Mutating a nanobody against a DUF551 domain-containing protein

The target is a DUF551 domain-containing protein from Enterobacterales: MNWIKCSERMPKHGQRVIIASVSGVTYGYYDDGRHLKKQVGKWYSGNRLLGEEATHWMPLPQPPEE

The starting binder is this nanobody, numbered sequentially along its chain: QVQLVETGGGLVQAGGSLRLSCAASGNISNILVMGWFRQAPGKQRELVAAINLYGNAFYADSVKGRFTISRDNTKGSVYLQMNSLKPEDTAVYYCAALRRLSRDRFATYWGRGTQVTVSS

Here is the predicted structure of the unmutated complex.
Amino acid sequence: MNWIKCSERMPKHGQRVIIASVSGVTYGYYDDGRHLKKQVGKWYSGNRLLGEEATHWMPLPQPPEE
Amino acid sequence: QVQLVETGGGLVQAGGSLRLSCAASGNISNILVMGWFRQAPGKQRELVAAINLYGNAFYADSVKGRFTISRDNTKGSVYLQMNSLKPEDTAVYYCAALRRLSRDRFATYWGRGTQVTVSS
């Protein structure tokens, strides 16, 4: 499971990922703006706008089985 | 709950080396990512390096080739070997960890920071 640079490849819209940015390392997703007139993408951590660009992301590992 | 404590900071001359350590305590299960951030006076905090539970790491361009991150998943520790230090590496260095609490719940933890000062 490798870190992916945002400059090389973005995650799919709404894909749950781990995000690295100046705000830290957090769980979230990328909204590519497909429902907006200007289609400007945004990163979210939970329901909160991240407020900055991420630099790297990785796919979310499978949750532990119970 | 997880507590992170950084050690190993200090004053070093340019060209020197330091090794930072970060020890996690409390419930250290399911820590997916550990990393190092730094903040110099008057500057925005920046990501320095991060490493996942599989040992895959990345580095900021400004430190690539000089810094090496590693982790001990058993102890919940992360380390930063800093070589060829420059005055611009002067900052407070913070350890961070991302822990999975459940299928859809995650928490990020921060240490208090350790000062690294590189004199010219």

Every binding verdict comes from a predicted interface, so structures and outcomes alike are computed, not measured.

Step 1. What does Y59K, in the binder's framework, do to the starting design?

Result: The modelled interface improves, and this variant becomes the incumbent, the best design so far and the base for the next mutation. Neither tyrosine nor lysine keeps a steady contact with the target here, so the contacts do not explain the gain.

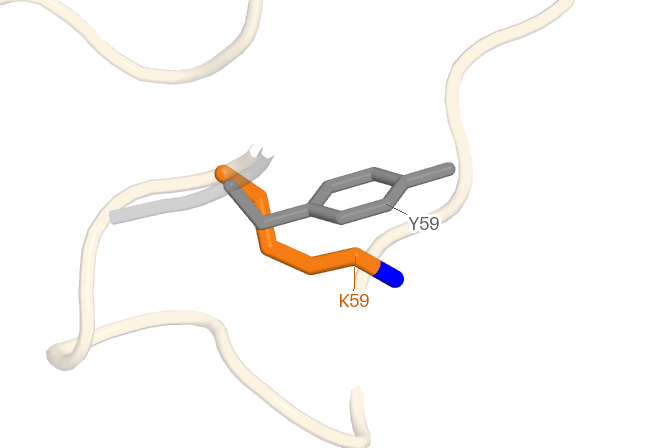
Y59K, with the old side chain gray and the new one orange; target residues, blue in close-ups, are too distant to be drawn here. These views use one predicted model apiece and draw its polar contacts as dashes; the text counts only contacts that most of the models share.

Step 2. How does the binder fare with F58P in CDR2?

Result: It scores below the incumbent. Binder Phe58 lies against target Trp3, Ala20 and His56, whereas proline reaches only Trp3. Binder Ala50 and Asn56 gain packing on target Trp3 and Met1 respectively, but Asn56 loses a backbone hydrogen bond to Trp3. Proline's constrained backbone may distort this stretch of the loop.

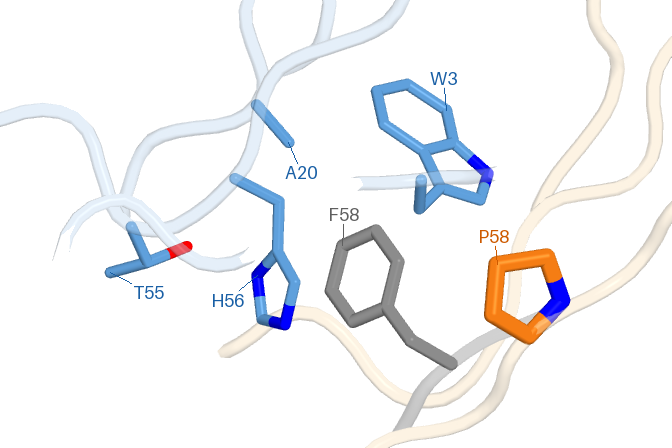
F58P beside target Trp3, Ala20, Thr55 and His56.

Step 3. What follows from Y54D+F58D+T108G, spanning CDR2 and CDR3?

Result: The variant underperforms in silico and adopts a different pose. Binder position 54 no longer rests on target Met1. Gly108 loses threonine's hydrogen bond to the target's Val25 backbone and only grazes its Pro61. Binder Asp58 leaves the patch around target Trp3 to form a salt bridge with target Arg16 and to hydrogen-bond and pack with Tyr27. These new contacts apparently fail to repay the losses, though no single mutation can be blamed.

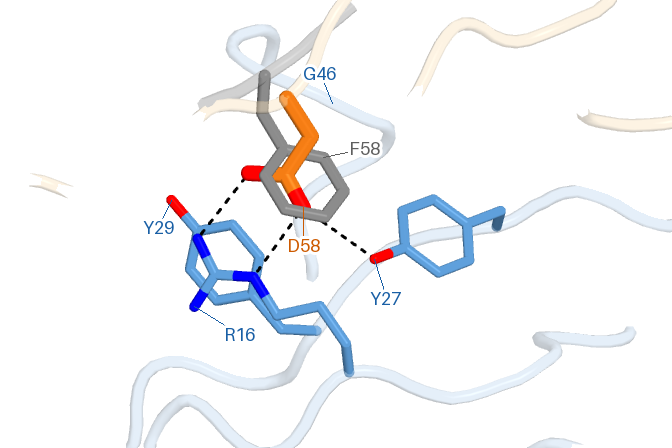
F58D with target Arg16, Tyr27, Tyr29 and Gly46, the old binder laid onto the new pose.

Step 4. How does N30M+F58A+T108N, with a mutation in each CDR, compare with the incumbent?

Result: The combination is predicted to be neutral and is not kept. Binder Met30 packs against target Pro64, which asparagine only brushed. Ala58 retains target Trp3 and His56 but gives up Ala20, while binder Ala50 joins the packing on Trp3. Asn108 only skims target Val25, and binder Arg45 loses its hydrogen bond to the target's Ser23 backbone. Gains and losses may cancel.

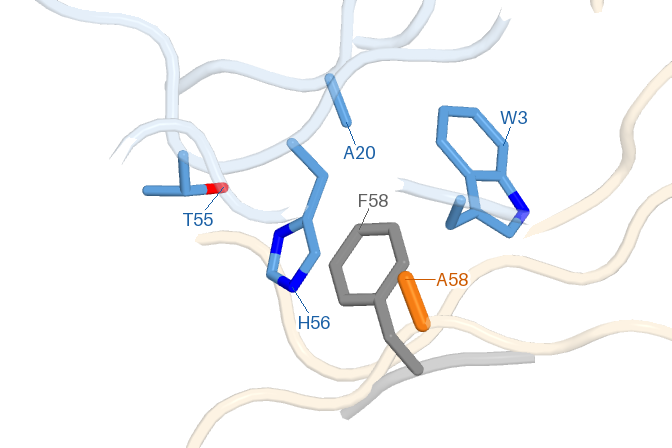
F58A near target Trp3, Ala20, Thr55 and His56.

Step 5. What happens with the CDR3 mutation T108N on its own?

Result: It scores about level with the incumbent, which keeps Thr108. Here asparagine hydrogen-bonds to the backbone of target Val25, as threonine does. An amide and a hydroxyl can both serve as polar partners, which plausibly explains the tolerance.

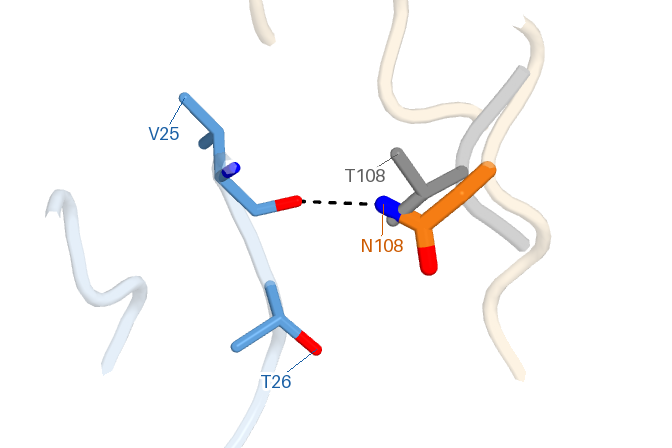
T108N next to target Val25 and Thr26.

Step 6. What is the effect of N52L+F58L+D104G, in CDR2 and CDR3?

Result: The modelled interface deteriorates sharply, and the binder cannot be placed reliably. In the incumbent, Asn52 hydrogen-bonds to the target's Met1 backbone and packs against its Met58, Phe58 covers the patch around target Trp3, and Asp104 just reaches target Tyr27. Leucine's side chain cannot replace asparagine's hydrogen bond, one possible cause that this combination does not isolate.

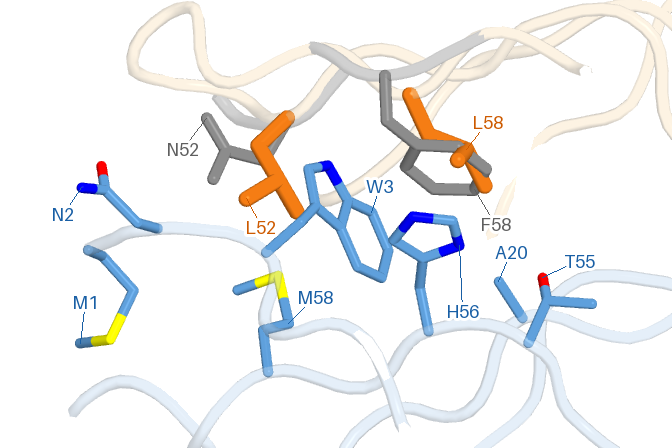
F58L and N52L laid onto the earlier pose, with target residues including Met1, Trp3, His56 and Met58.

Step 7. Where does V33L+F58P+F106V, which alters every CDR, leave the design?

Result: It is far less likely to bind, by the model, and no dependable pose emerges. Binder Val33 ordinarily sits against target Trp3 and Val25, and Phe106 against target Tyr27 and Leu60. Enlarging the first and shrinking the second could spoil the hydrophobic fit. F58P was already unfavorable alone, but the separate contributions here are unknown.

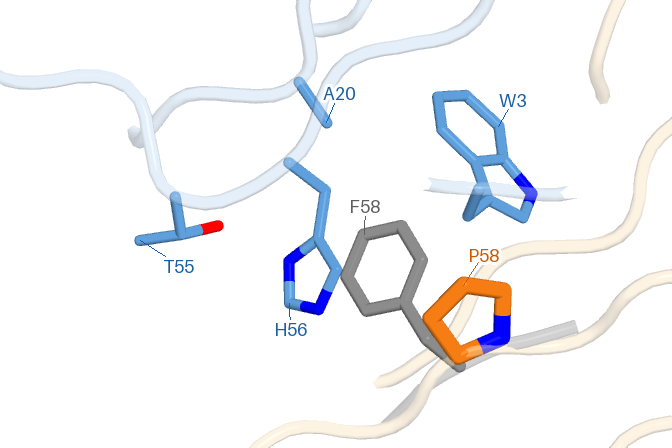
F58P laid onto the earlier pose, with target Trp3, Ala20, Thr55 and His56.

Step 8. What does the model make of L98T in CDR3?

Result: The mutation is predicted to be strongly deleterious, leaving the pose uncertain. Binder Leu98 nestles against Ile18, Val25 and Thr26 on the target's strands. Threonine is shorter, more polar and branched next to the backbone, so it probably cannot cover this largely nonpolar surface in the same way.

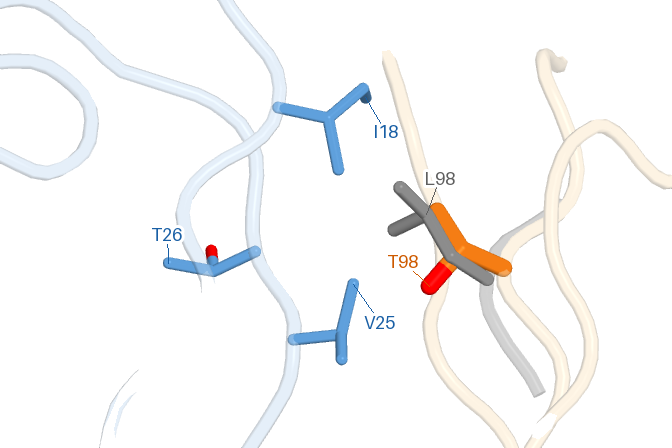
L98T with target Ile18, Val25 and Thr26.

Step 9. How does R100Q, also in CDR3, turn out?

Result: The variant scores below the incumbent. Binder Arg100 lies along target Leu60 and Pro63 and hydrogen-bonds to the backbone of Pro61. Glutamine keeps only the Pro63 contact. Arginine's length seems to let it combine packing with a hydrogen bond that the shorter side chain misses.

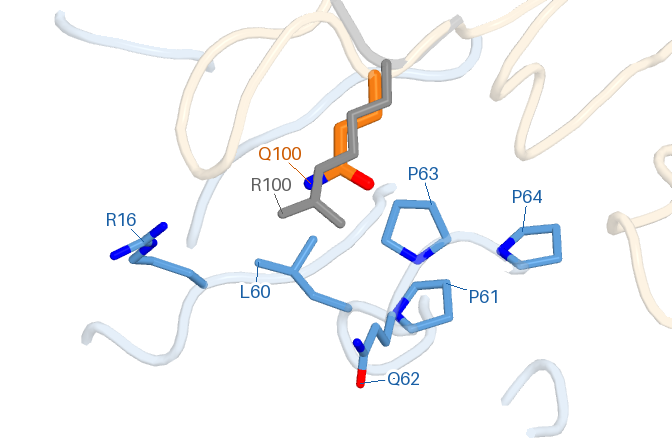
R100Q with target Arg16 and the stretch from Leu60 to Pro64.

Step 10. What comes of placing glutamate in CDR3 through L98E?

Result: The design underperforms badly in silico, with no trustworthy placement on the target. The mutation puts a carboxylate where leucine meets target Ile18, Val25 and Thr26. Burying a charge without a partner is costly, which may compound the loss of leucine's fit.

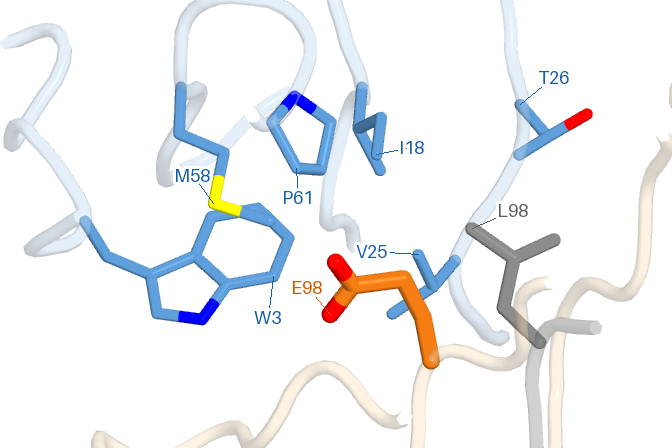
L98E amid target Trp3, Ile18, Val25, Thr26, Met58 and Pro61.

Step 11. How does N30M+F58A+D104M, spread across the CDRs, compare with the incumbent?

Result: It outperforms the incumbent in silico, and all three mutations are carried forward. As in step 4, binder Met30 settles on target Pro64, Ala58 keeps target Trp3 and His56, Ala50 gains Trp3, and binder Arg45 loses its bond to target Ser23. Met104, like the aspartate before it, makes only glancing contact with target Tyr27.

This variant differs from that of step 4 by carrying D104M and retaining Thr108. Since T108N alone was neutral, the comparison points toward D104M. That remains an inference, because D104M is not tested alone and its contacts here show no clear gain.

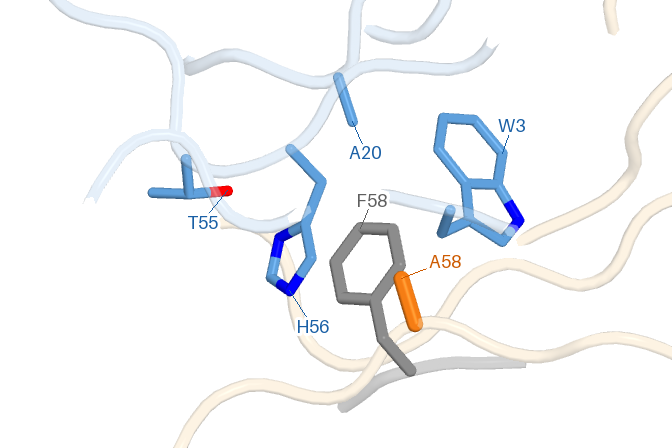
F58A facing target Trp3, Ala20, Thr55 and His56.

Step 12. What does R100H do in the new incumbent's CDR3?

Result: The modelled interface deteriorates. Histidine holds no lasting target contact, giving up arginine's hydrogen bond to the target's Pro61 backbone and its packing on Pro63. Binder Arg103 also loses Pro63. Together with R100Q, this suggests that engaging this target loop takes reach as well as hydrogen-bonding ability.

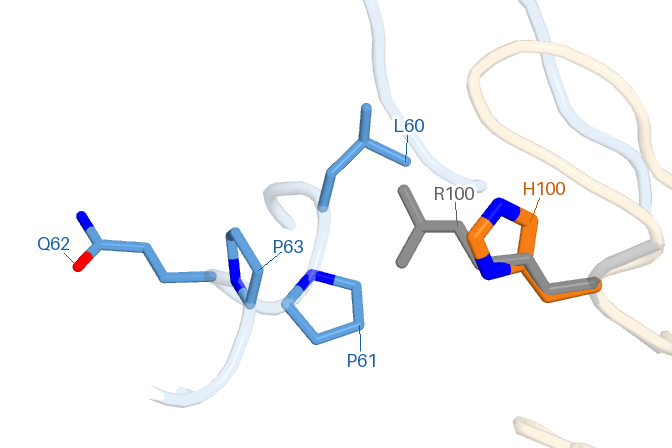
R100H alongside target Leu60, Pro61, Gln62 and Pro63.

Step 13. With alanine now at binder position 58, what is the effect of A58P?

Result: The variant scores far below the incumbent. Proline keeps target Trp3 but loses His56. Elsewhere, binder Asn56 loses its hydrogen bond to target Asn2, and binder Arg103 leaves target Pro63. Small size is tolerated at position 58, and both single proline substitutions disturb Asn56, so backbone geometry is the likelier problem.

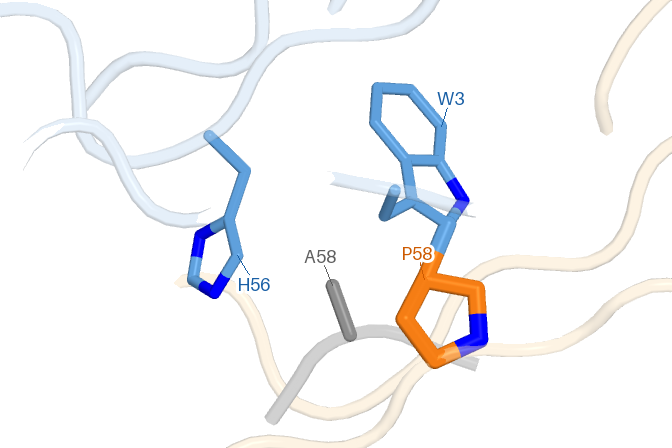
A58P beside target Trp3 and His56.

Step 14. How does the binder respond to V33Y+Y54T+A58S, in CDR1 and CDR2?

Result: By the model, it is much less likely to bind, and its pose is unresolved. The replaced residues all pack near the target's N-terminus: Val33 on Trp3 and Val25, Tyr54 on Met1, and Ala58 on Trp3 and His56. Tyrosine may crowd position 33, while threonine offers less surface and serine adds polarity. These effects cannot be separated here.

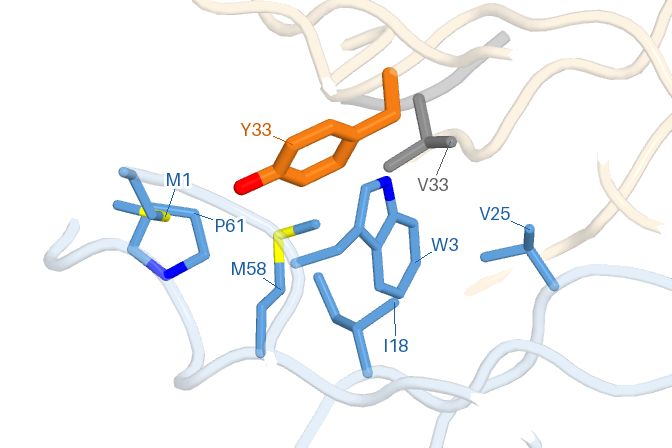
V33Y among target Met1, Trp3, Ile18, Val25, Met58 and Pro61.

Step 15. What happens when T108I puts isoleucine near the end of CDR3?

Result: This is predicted to be highly deleterious. Isoleucine lacks threonine's hydroxyl, and the hydrogen bond to the target's Val25 backbone gives way to a faint contact. Framework contacts shift too: binder Phe37 gains target Ser23, and binder Leu47 forms a backbone hydrogen bond with target Val22 as Arg45 loses its own bond there. Given that asparagine was tolerated, position 108 appears to favor a compact polar side chain.

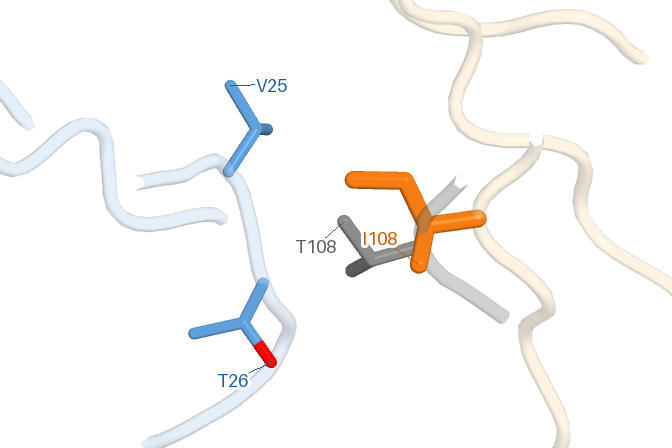
T108I near target Val25 and Thr26.

Step 16. What comes of placing glutamate in CDR2 through L53E?

Result: The mutation is predicted to be beneficial and joins the incumbent. Binder Leu53 has no persistent target contact, and glutamate merely brushes target Pro61. A charged side chain may suit a position at the interface's edge, but the contacts offer little explanation.

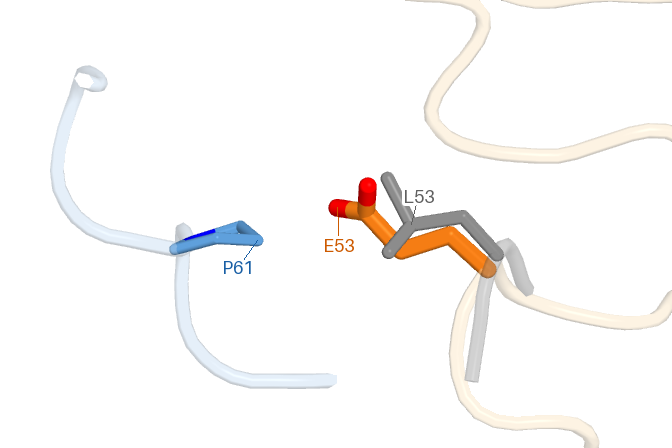
L53E with target Pro61.

Step 17. How does L98I, which swaps a CDR3 leucine for its isomer, fare?

Result: It scores far below the incumbent. Binder Ile98 still meets target Val25 and Thr26 but loses Ile18, while binder Leu32 gains packing on target Pro61. Size and hydrophobicity hardly change, so shape probably matters. A need for leucine's particular branching would also fit the outcomes with threonine and glutamate.

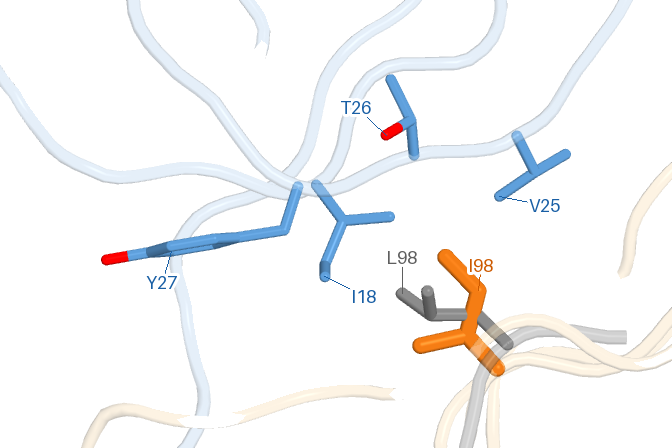
L98I against target Ile18, Val25, Thr26 and Tyr27.

The best design overall is the incumbent from step 16, carrying N30M+L53E+F58A+Y59K+D104M. It scores far above the starting nanobody, and its interface is predicted with moderate confidence. Its sequence is: QVQLVETGGGLVQAGGSLRLSCAASGNISMILVMGWFRQAPGKQRELVAAINEYGNAAKADSVKGRFTISRDNTKGSVYLQMNSLKPEDTAVYYCAALRRLSRMRFATYWGRGTQVTVSS

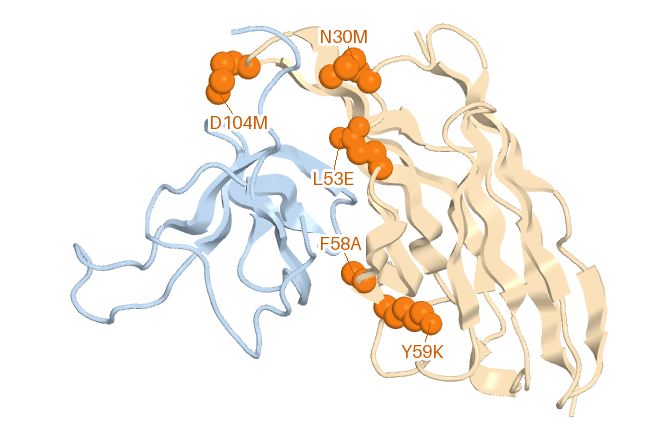
The final complex, with the target pale blue, the binder pale orange and the side chains that differ from the start as orange spheres.

The predictions favor a binder that fits nonpolar side chains around target Trp3, Ile18 and Val25 and hydrogen-bonds to the nearby backbone. Binder Leu98 is the clearest requirement, with Leu32, Val33 and Phe37 packing on the same region and Phe106 covering target Tyr27 and Leu60. Position 100 favors arginine, long enough to reach the target's Pro61 backbone, and position 108 favors threonine or asparagine beside target Val25. In CDR2, Asn52, Tyr54 and Asn56 engage the target's N-terminus, while position 58 accommodates phenylalanine or, in the combinations tried, alanine.

Around this core, the favored design places Met30 on target Pro64 and, in the final model, Met104 on target Arg16 and Tyr27, though neither is shown to help on its own. Binder Glu53 and Lys59 are favored despite little or no direct contact. The predictions argue against proline at binder position 58, shorter replacements for Arg100, a nonpolar side chain such as isoleucine at 108, and even a conservative change to Leu98.